# A nanobody against a Bacillus DUF1659 domain-containing protein

Target sequence: MAQTILVKSTLSLVFDHGFNRDGKPLYKTKTFTNVDEKATADELETAGAAIAALTDTPLVTIARNDYFEIY

Starting nanobody (VHH): QVQLVESGGGLVQAGGSLRLSCTASGRTFSIVEMAWFRQAPGKERDRVSAILMRSDRTWYHDSVKGRFTISRDNAKNTVYLQMNSLKPEDTAVYYCAAETLINVPGLEFSEYWGQGTQVTVSS

Backbone model:
């Protein structure tokens, strides 16, 4: 019977950097590693908002990425 | 899955005005950008205006700056294009498009398109 093992969790913030001259949106991502696997959505949103408040670039989204291995 | 429905096209004399509407339905929470494109016969589809849904930052092609205004009503999932001082060269099928963010670390997007609405400006 196959099993899954959580190997790593990261938190990615996507920031809005406006448009280039051709009208294509510009986004930048900041990714934090070693996120506690037990962190809640509320805790992650609070952390992301606090980081975003330190800059004048608007936050587009907060995403948690979990990497699992199948053994 | 996002569906887009445009309305507001028609025939208008040069110098006139039209207001296009685009209403999004489905998984609209994932939309990060909405834009208007236009395509005249025999030409490629060109980006006319766009709005970033989280910041309300806007962009206009130089050919429409000062004449067209993009805006939105977030409560109704609707984006508008107010087109003033219309010229015969604005004649085209106008398309609404939306981008959704589907892979955050990789910044991957899906695009959705409406069926288009004809705008004809007579001289």
């Amino acid at each position: 019977m196959a099993q899954t093992i959580l190997v790593k969790s990261t938190l990615s913030l996507v920031f809005d950097h406006g448009f280039n001259r051709d009208g294509k949106p510009l986004y930048k991502t900041k990714t934090f590693t070693n996120v506690d696997e037990k962190a809640t959505a509320d805790e992650l949103e609070t952390a992301g908002a606090a980081i975003a408040a330190l800059t004048d670039t608007p936050l587009v989204t907060i995403a948690r990425n979990d990497y699992f291995e199948i053994y | 899955q996002v569906q887009l429905v445009e309305s507001g096209g028609g025939l208008v004399q040069a110098g006139g005005s039209l207001r296009l509407s685009c209403t999004a339905s489905g998984r609209t929470f994932s939309i990060v950008e909405m834009a208007w494109f236009r395509q005249a016969p025999g030409k490629e589809r060109d980006r006319v205006s766009a709005i970033l849904m989280r910041s309300d930052r806007t962009w206009y092609h130089d050919s429409v700056k000062g004449r067209f205004t993009i805006s939105r009503d977030n409560a109704k999932n609707t984006v508008y294009l107010q087109m003033n001082s219309l010229k015969p060269e604005d004649t085209a099928v106008y398309y609404c498009a939306a981008e959704t963010l589907i892979n955050v670390p990789g910044l991957e997007f899906s695009e959705y398109w409406g069926q288009g609405t004809q705008v004809t400006v007579s001289s």

The site spans several target strands and the loops beside them. The binder's CDR2 meets target Asp16, Phe19 and Pro58, its CDR1 touches target Pro25 and Val60, and its CDR3 lies across target Val14, Tyr27, Ala63 and Asn65. Numbering is sequential along each chain and follows no antibody scheme.

All structures and binding outcomes here are computed predictions, not measurements. Each trial alters the current lead, initially the starting nanobody, and its substitutions are carried forward only if predicted binding improves.

## CDR2 around target Asp16 and Val60

In CDR2, Ala50 touches target Phe19, while Arg57 makes a salt bridge and a backbone hydrogen bond with target Asp16. Would you estimate that A50E+R57N strengthens, weakens or preserves binding?

It weakens binding, by this estimate. Glu50 adds contact with target Pro25, and Asn57 still hydrogen-bonds to target Asp16 but cannot pair with its charge. That loss, or a carboxylate against nonpolar rings, may be responsible.

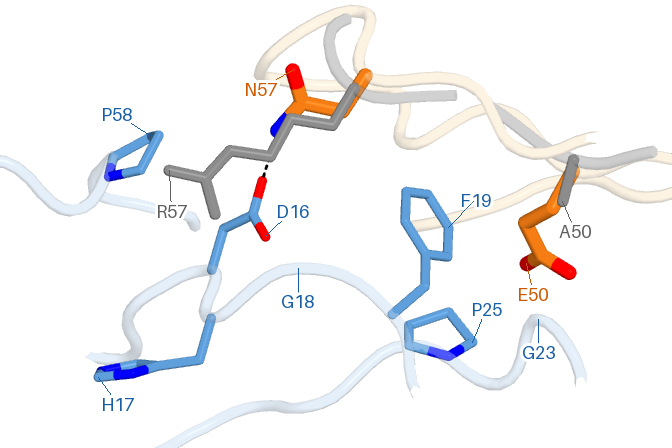
A50E+R57N near target Asp16, Phe19 and Pro25, with old side chains gray, new ones orange and target residues blue. Throughout, dashed lines are the polar contacts of just the one model drawn; only those that persist from model to model count as bonds in the text.

Binder Arg54 rests against target Val60 and hydrogen-bonds to its backbone. Does the R54F variant gain or lose predicted affinity?

Neither; computed affinity is about the same. Phe54 stays against target Val60 without the hydrogen bond, suggesting that this bond is dispensable.

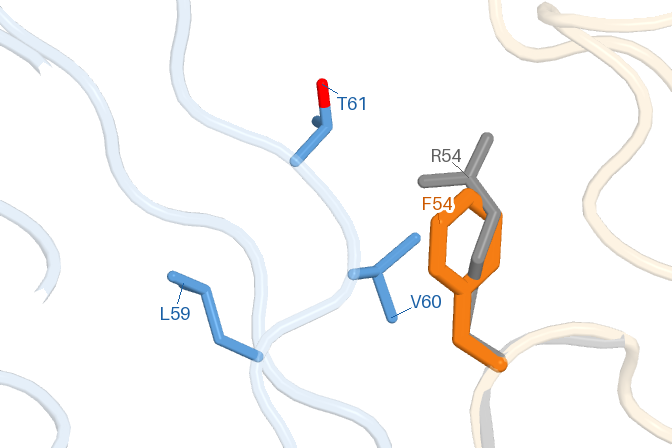
R54F beside target Leu59, Val60 and Thr61.

Binder Leu52 nestles against target Gly18, Phe19 and Pro25, near Arg57's salt bridge to target Asp16. Is L52R+R57S favourable or unfavourable for binding?

Unfavourable, in the prediction. Arg52 takes over the salt bridge and bonds to the backbones of target Gly18 and Leu26, while Ser57 hydrogen-bonds to target Asp16. These contacts may not repay the cost of stripping water from an arginine in a largely nonpolar spot.

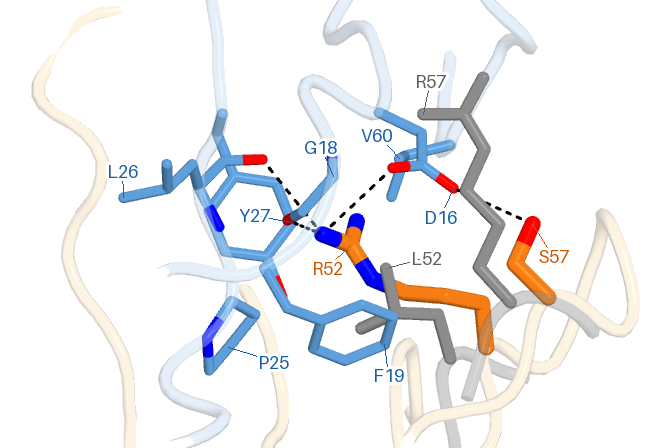
L52R+R57S with target Asp16, Gly18, Phe19 and Leu26.

Binder Ser55 hydrogen-bonds to target Asp16 and touches target Pro58, whereas binder Thr58 only grazes target Phe19. What outcome do you expect from S55R+T58M relative to the current lead?

Binding is predicted to be impaired. Arg55 keeps the proline contact but loses the hydrogen bond, and Met58 remains peripheral. A small hydroxyl may suit position 55 better, though the two effects cannot be separated.

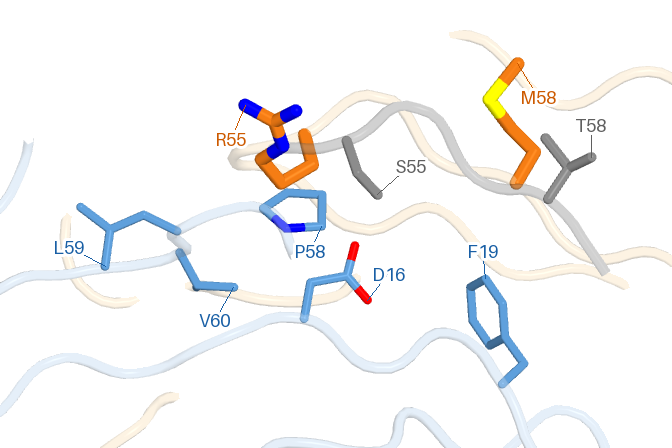
S55R+T58M near target Asp16, Phe19 and Pro58.

## CDR2 and CDR3 across the target's strands and loops

CDR3's Leu107 contacts target Val14 and Tyr27, and CDR2's Leu52 sits by target Phe19 and Pro25. What is your best estimate for L52M+L107G: stronger, weaker or preserved binding?

Preserved, by this estimate. Gly107 makes no lasting contact, while Met52 extends to target Asp16, Tyr27 and Val60. The longer methionine may offset the loss, or Leu107 may contribute little.

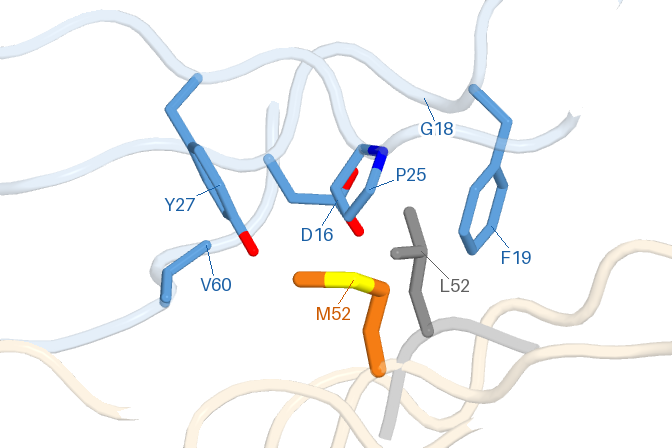
L52M among target Asp16, Phe19, Pro25, Tyr27 and Val60.

CDR2's Trp59 covers target Phe19, Asp22 and Gly23 and bonds to the backbone of target Arg21. CDR3's Val104 sits on target Val14 and Ala63. Does W59S+V104M gain or lose affinity?

It loses predicted affinity. Ser59 touches only target Phe19, and Met104 merely brushes target Asn65. Poorer packing at both sites is a plausible cause.

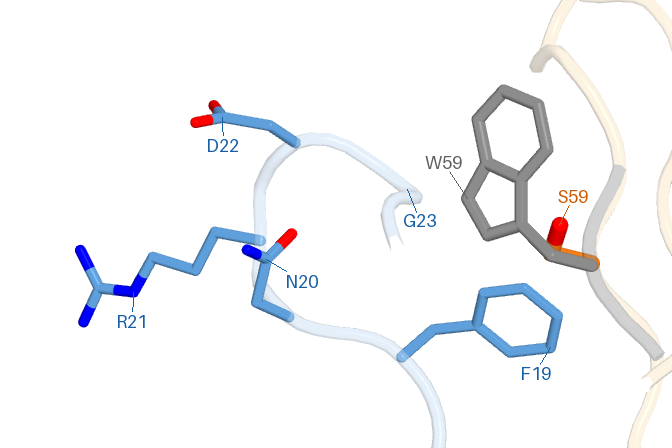
W59S beside the target stretch from Phe19 to Gly23.

Binder Arg54 meets target Val60 through both packing and a backbone hydrogen bond. Is R54L favourable or unfavourable?

Unfavourable, as modelled. Leu54 keeps the packing and loses the bond, just as the tolerated phenylalanine does, so the contacts do not explain the difference.

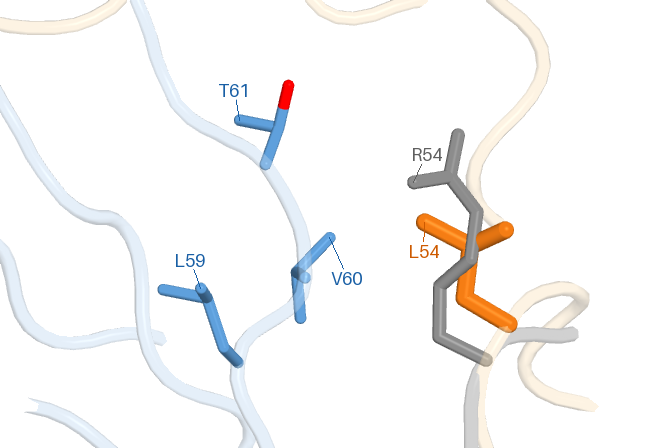
R54L beside target Leu59, Val60 and Thr61.

Binder Leu52 lies against target Gly18, Phe19 and Pro25, and binder Arg57 pairs with target Asp16. How should L52G+R57A compare with the current lead?

Predicted binding is comparable. Gly52 hardly reaches the target, but binder Ala57 and Glu33 now touch target Phe19, and binder Ser55 settles against target Asp16. This repacking may compensate; either way, the salt bridge appears not to be essential.

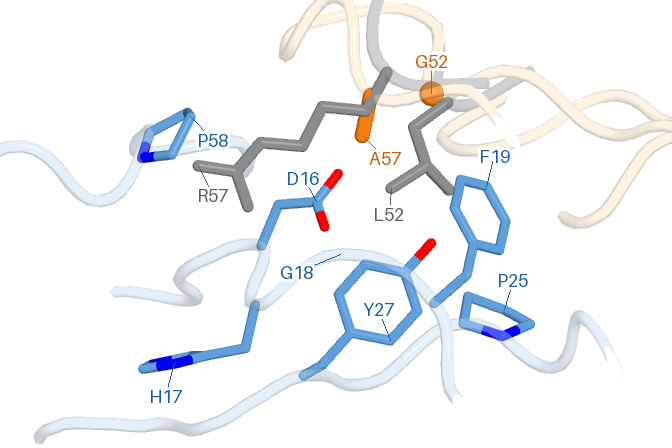
L52G+R57A near target Asp16, Phe19 and Pro25.

CDR3's Leu101 leans on target Val14. Would you estimate that L101H strengthens, weakens or preserves binding?

It weakens binding, by this estimate. His101 finds no stable partner, and binder Val104 also loses contact with target Val14. A polar ring is probably a poor substitute for leucine on this hydrophobic patch.

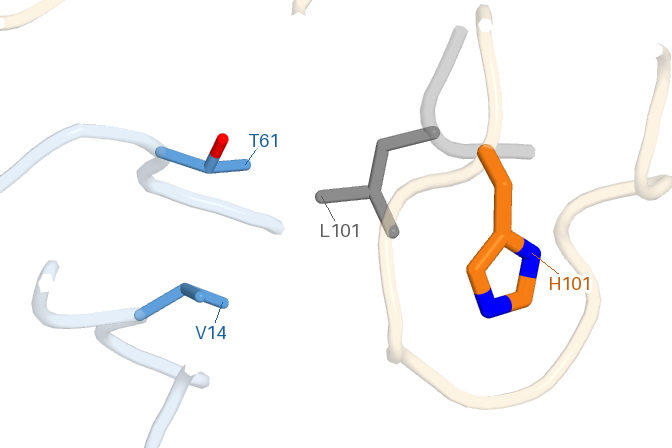
L101H with target Val14 and Thr61.

Binder Val104 touches target Val14 and Ala63. Does the V104I variant gain or lose affinity?

Neither; modelled affinity is essentially unchanged. Ile104 keeps both contacts, and its backbone hydrogen-bonds to target Asn65. The site seems to accept a similar branched side chain without rewarding the extra carbon.

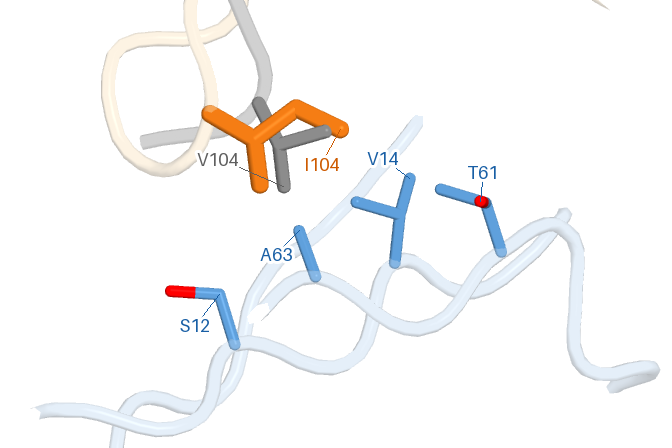
V104I near target Val14 and Ala63.

In CDR2, Ser55 and Arg57 each hydrogen-bond to target Asp16 and touch target Pro58, with the arginine also supplying a salt bridge. Is S55K+R57H favourable or unfavourable?

Unfavourable, by prediction. His57 hydrogen-bonds to target Asp16 without a salt bridge, and Lys55 retains only the proline contact. As with S55R, a long cation fails to engage the nearby acid, so losing the serine may matter.

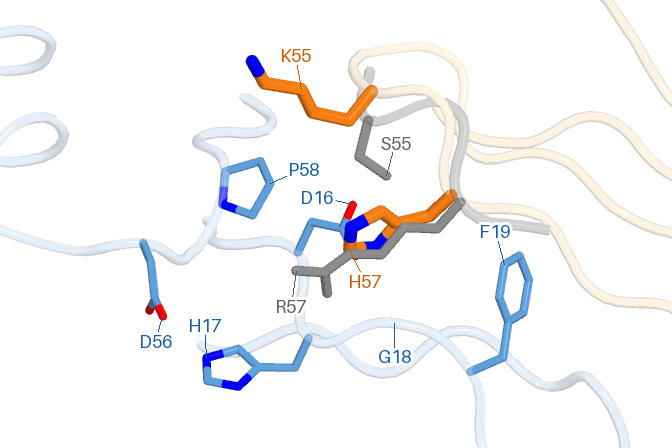
S55K+R57H near target Asp16 and Pro58.

Binder Trp59 spans target Phe19, Arg21, Asp22 and Gly23. What do you expect from W59L alone, relative to the current lead?

Binding is expected to be impaired. Leu59 touches target Phe19 and Gly23 but misses the two loop residues, and binder Arg57 loses its salt bridge. Together with the serine variant, this suggests that the broad indole ring provides coverage that smaller side chains cannot.

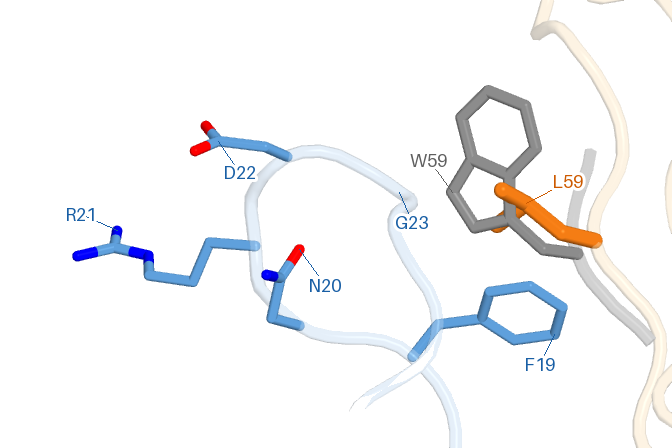
W59L beside target Phe19, Arg21, Asp22 and Gly23.

In CDR3, Val104 contacts target Val14 and Ala63, and Pro105 rests on target Asn65. Does V104W+P105Q strengthen, weaken or preserve binding, in your estimation?

It weakens predicted binding. The old contacts survive, Trp104 adds target Thr61, and Gln105 hydrogen-bonds to target Tyr67. Tryptophan may be too bulky here, but the contacts themselves reveal no cause.

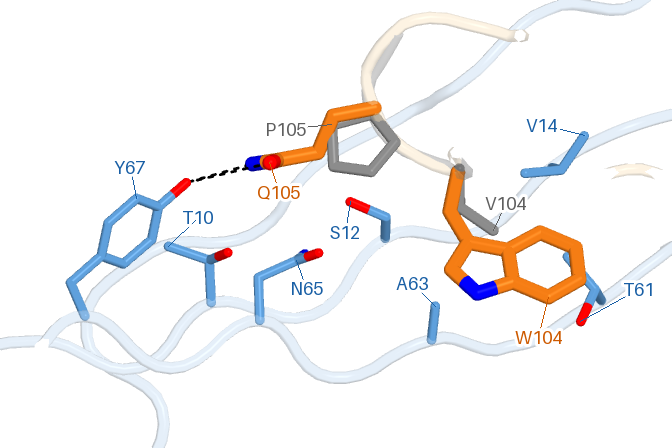
V104W+P105Q with target Val14, Thr61, Ala63, Asn65 and Tyr67.

## CDR1 beside target Pro25 and Val60

CDR1's Glu33 lies against target Pro25. Does the E33D variant gain or lose affinity?

It gains predicted affinity and becomes the current lead. Asp33 keeps that contact and hydrogen-bonds to target Tyr27, while the binder's framework Arg47 adds contact with target Lys24 and a bond to the backbone of target Asp22. The shorter side chain probably positions the same charge better, with less flexibility to lose on binding.

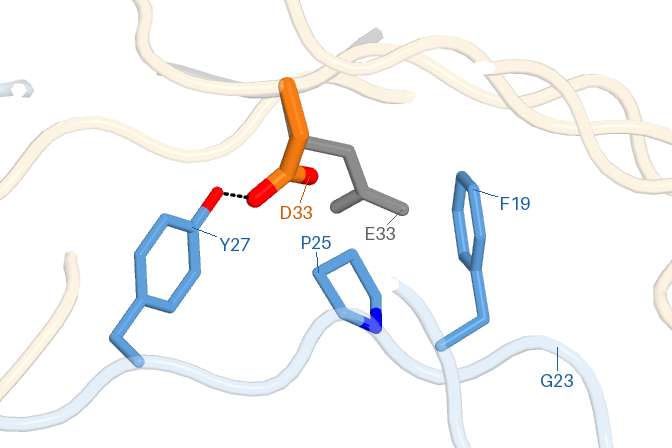
E33D near target Pro25 and Tyr27.

With E33D in place, binder Val32 touches target Tyr27 and Val60. Is V32P favourable or unfavourable?

Unfavourable, as computed. Pro32 has no persistent contact, and binder Asp33 no longer rests on target Pro25. Proline's constrained backbone may reshape CDR1.

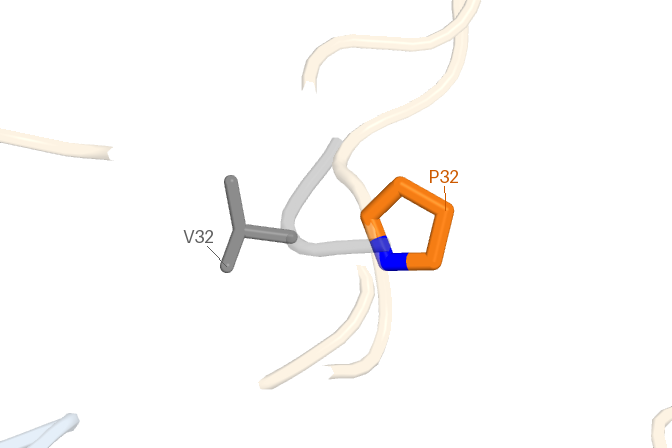
V32P, with the old binder laid onto the new pose and no target residue close enough to draw.

## The CDR2 and CDR3 sides of the site

In CDR2, Ala50 contacts target Phe19, which binder Thr58 only skims. How do you expect A50V+T58F to compare with the current lead?

Modelled binding is comparable. Val50 also reaches target Pro25, while Phe58 stays at the margin. Position 50 seems to tolerate a little more nonpolar bulk, and position 58 seems poorly placed to use it.

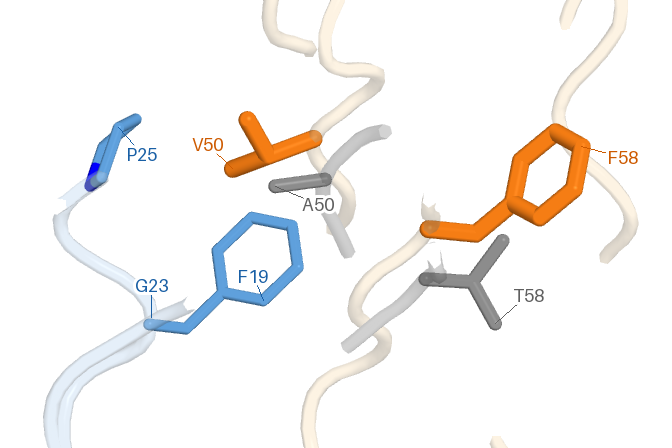
A50V+T58F near target Phe19, Gly23 and Pro25.

In the current lead, CDR2's Leu52 contacts target Asp16, Gly18, Phe19 and Pro25, while CDR3's Pro105 only brushes target Ser12, Thr29, Thr31 and Asn65. Would you estimate that L52V+P105E strengthens, weakens or preserves binding?

It strengthens binding, by this estimate, and both substitutions are kept. Val52 retains all but the glycine contact. Glu105 hydrogen-bonds to target Thr10 and Tyr67 and lies against target Thr31 and Asn65. A carboxylate plausibly suits this hydroxyl-rich patch, although neither substitution is tested alone.

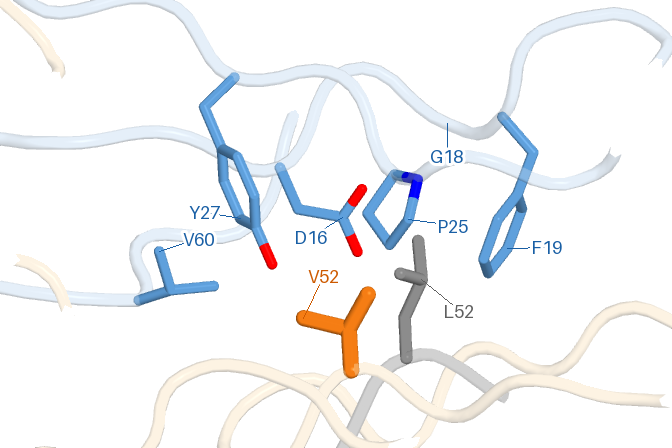
L52V among target Asp16, Gly18, Phe19 and Pro25.

## The whole interface

The best design overall carries E33D+L52V+P105E: QVQLVESGGGLVQAGGSLRLSCTASGRTFSIVDMAWFRQAPGKERDRVSAIVMRSDRTWYHDSVKGRFTISRDNAKNTVYLQMNSLKPEDTAVYYCAAETLINVEGLEFSEYWGQGTQVTVSS

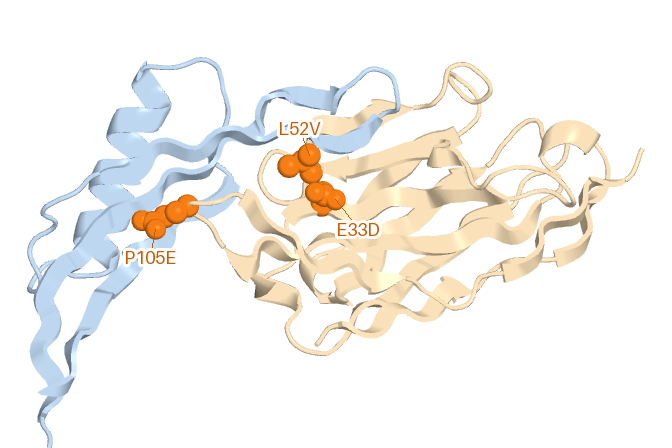
The final complex, with the target pale blue, the binder pale orange and side chains that differ from the start as orange spheres.

The predictions favour nonpolar packing supported by well-placed polar groups. Single substitutions point to a broad aromatic at binder position 59, over target Phe19 and the adjoining loop, an aliphatic residue at 101 against target Val14, and a short acid at 33 facing target Tyr27. Valine and isoleucine both suit binder position 104.

Evidence from paired substitutions is less certain. It favours binder Glu105, facing target Thr10 and Tyr67, together with a compact binder Val52. It also supports keeping binder Ser55 and Arg57 around target Asp16, although Ala57 is tolerated alongside Gly52.

In the binder, the predictions advise against proline at 32, leucine at 54, smaller residues at 59 and histidine at 101. More tentatively, they disfavour glutamate at 50, arginine at 52, long cations at 55, and methionine or tryptophan at 104.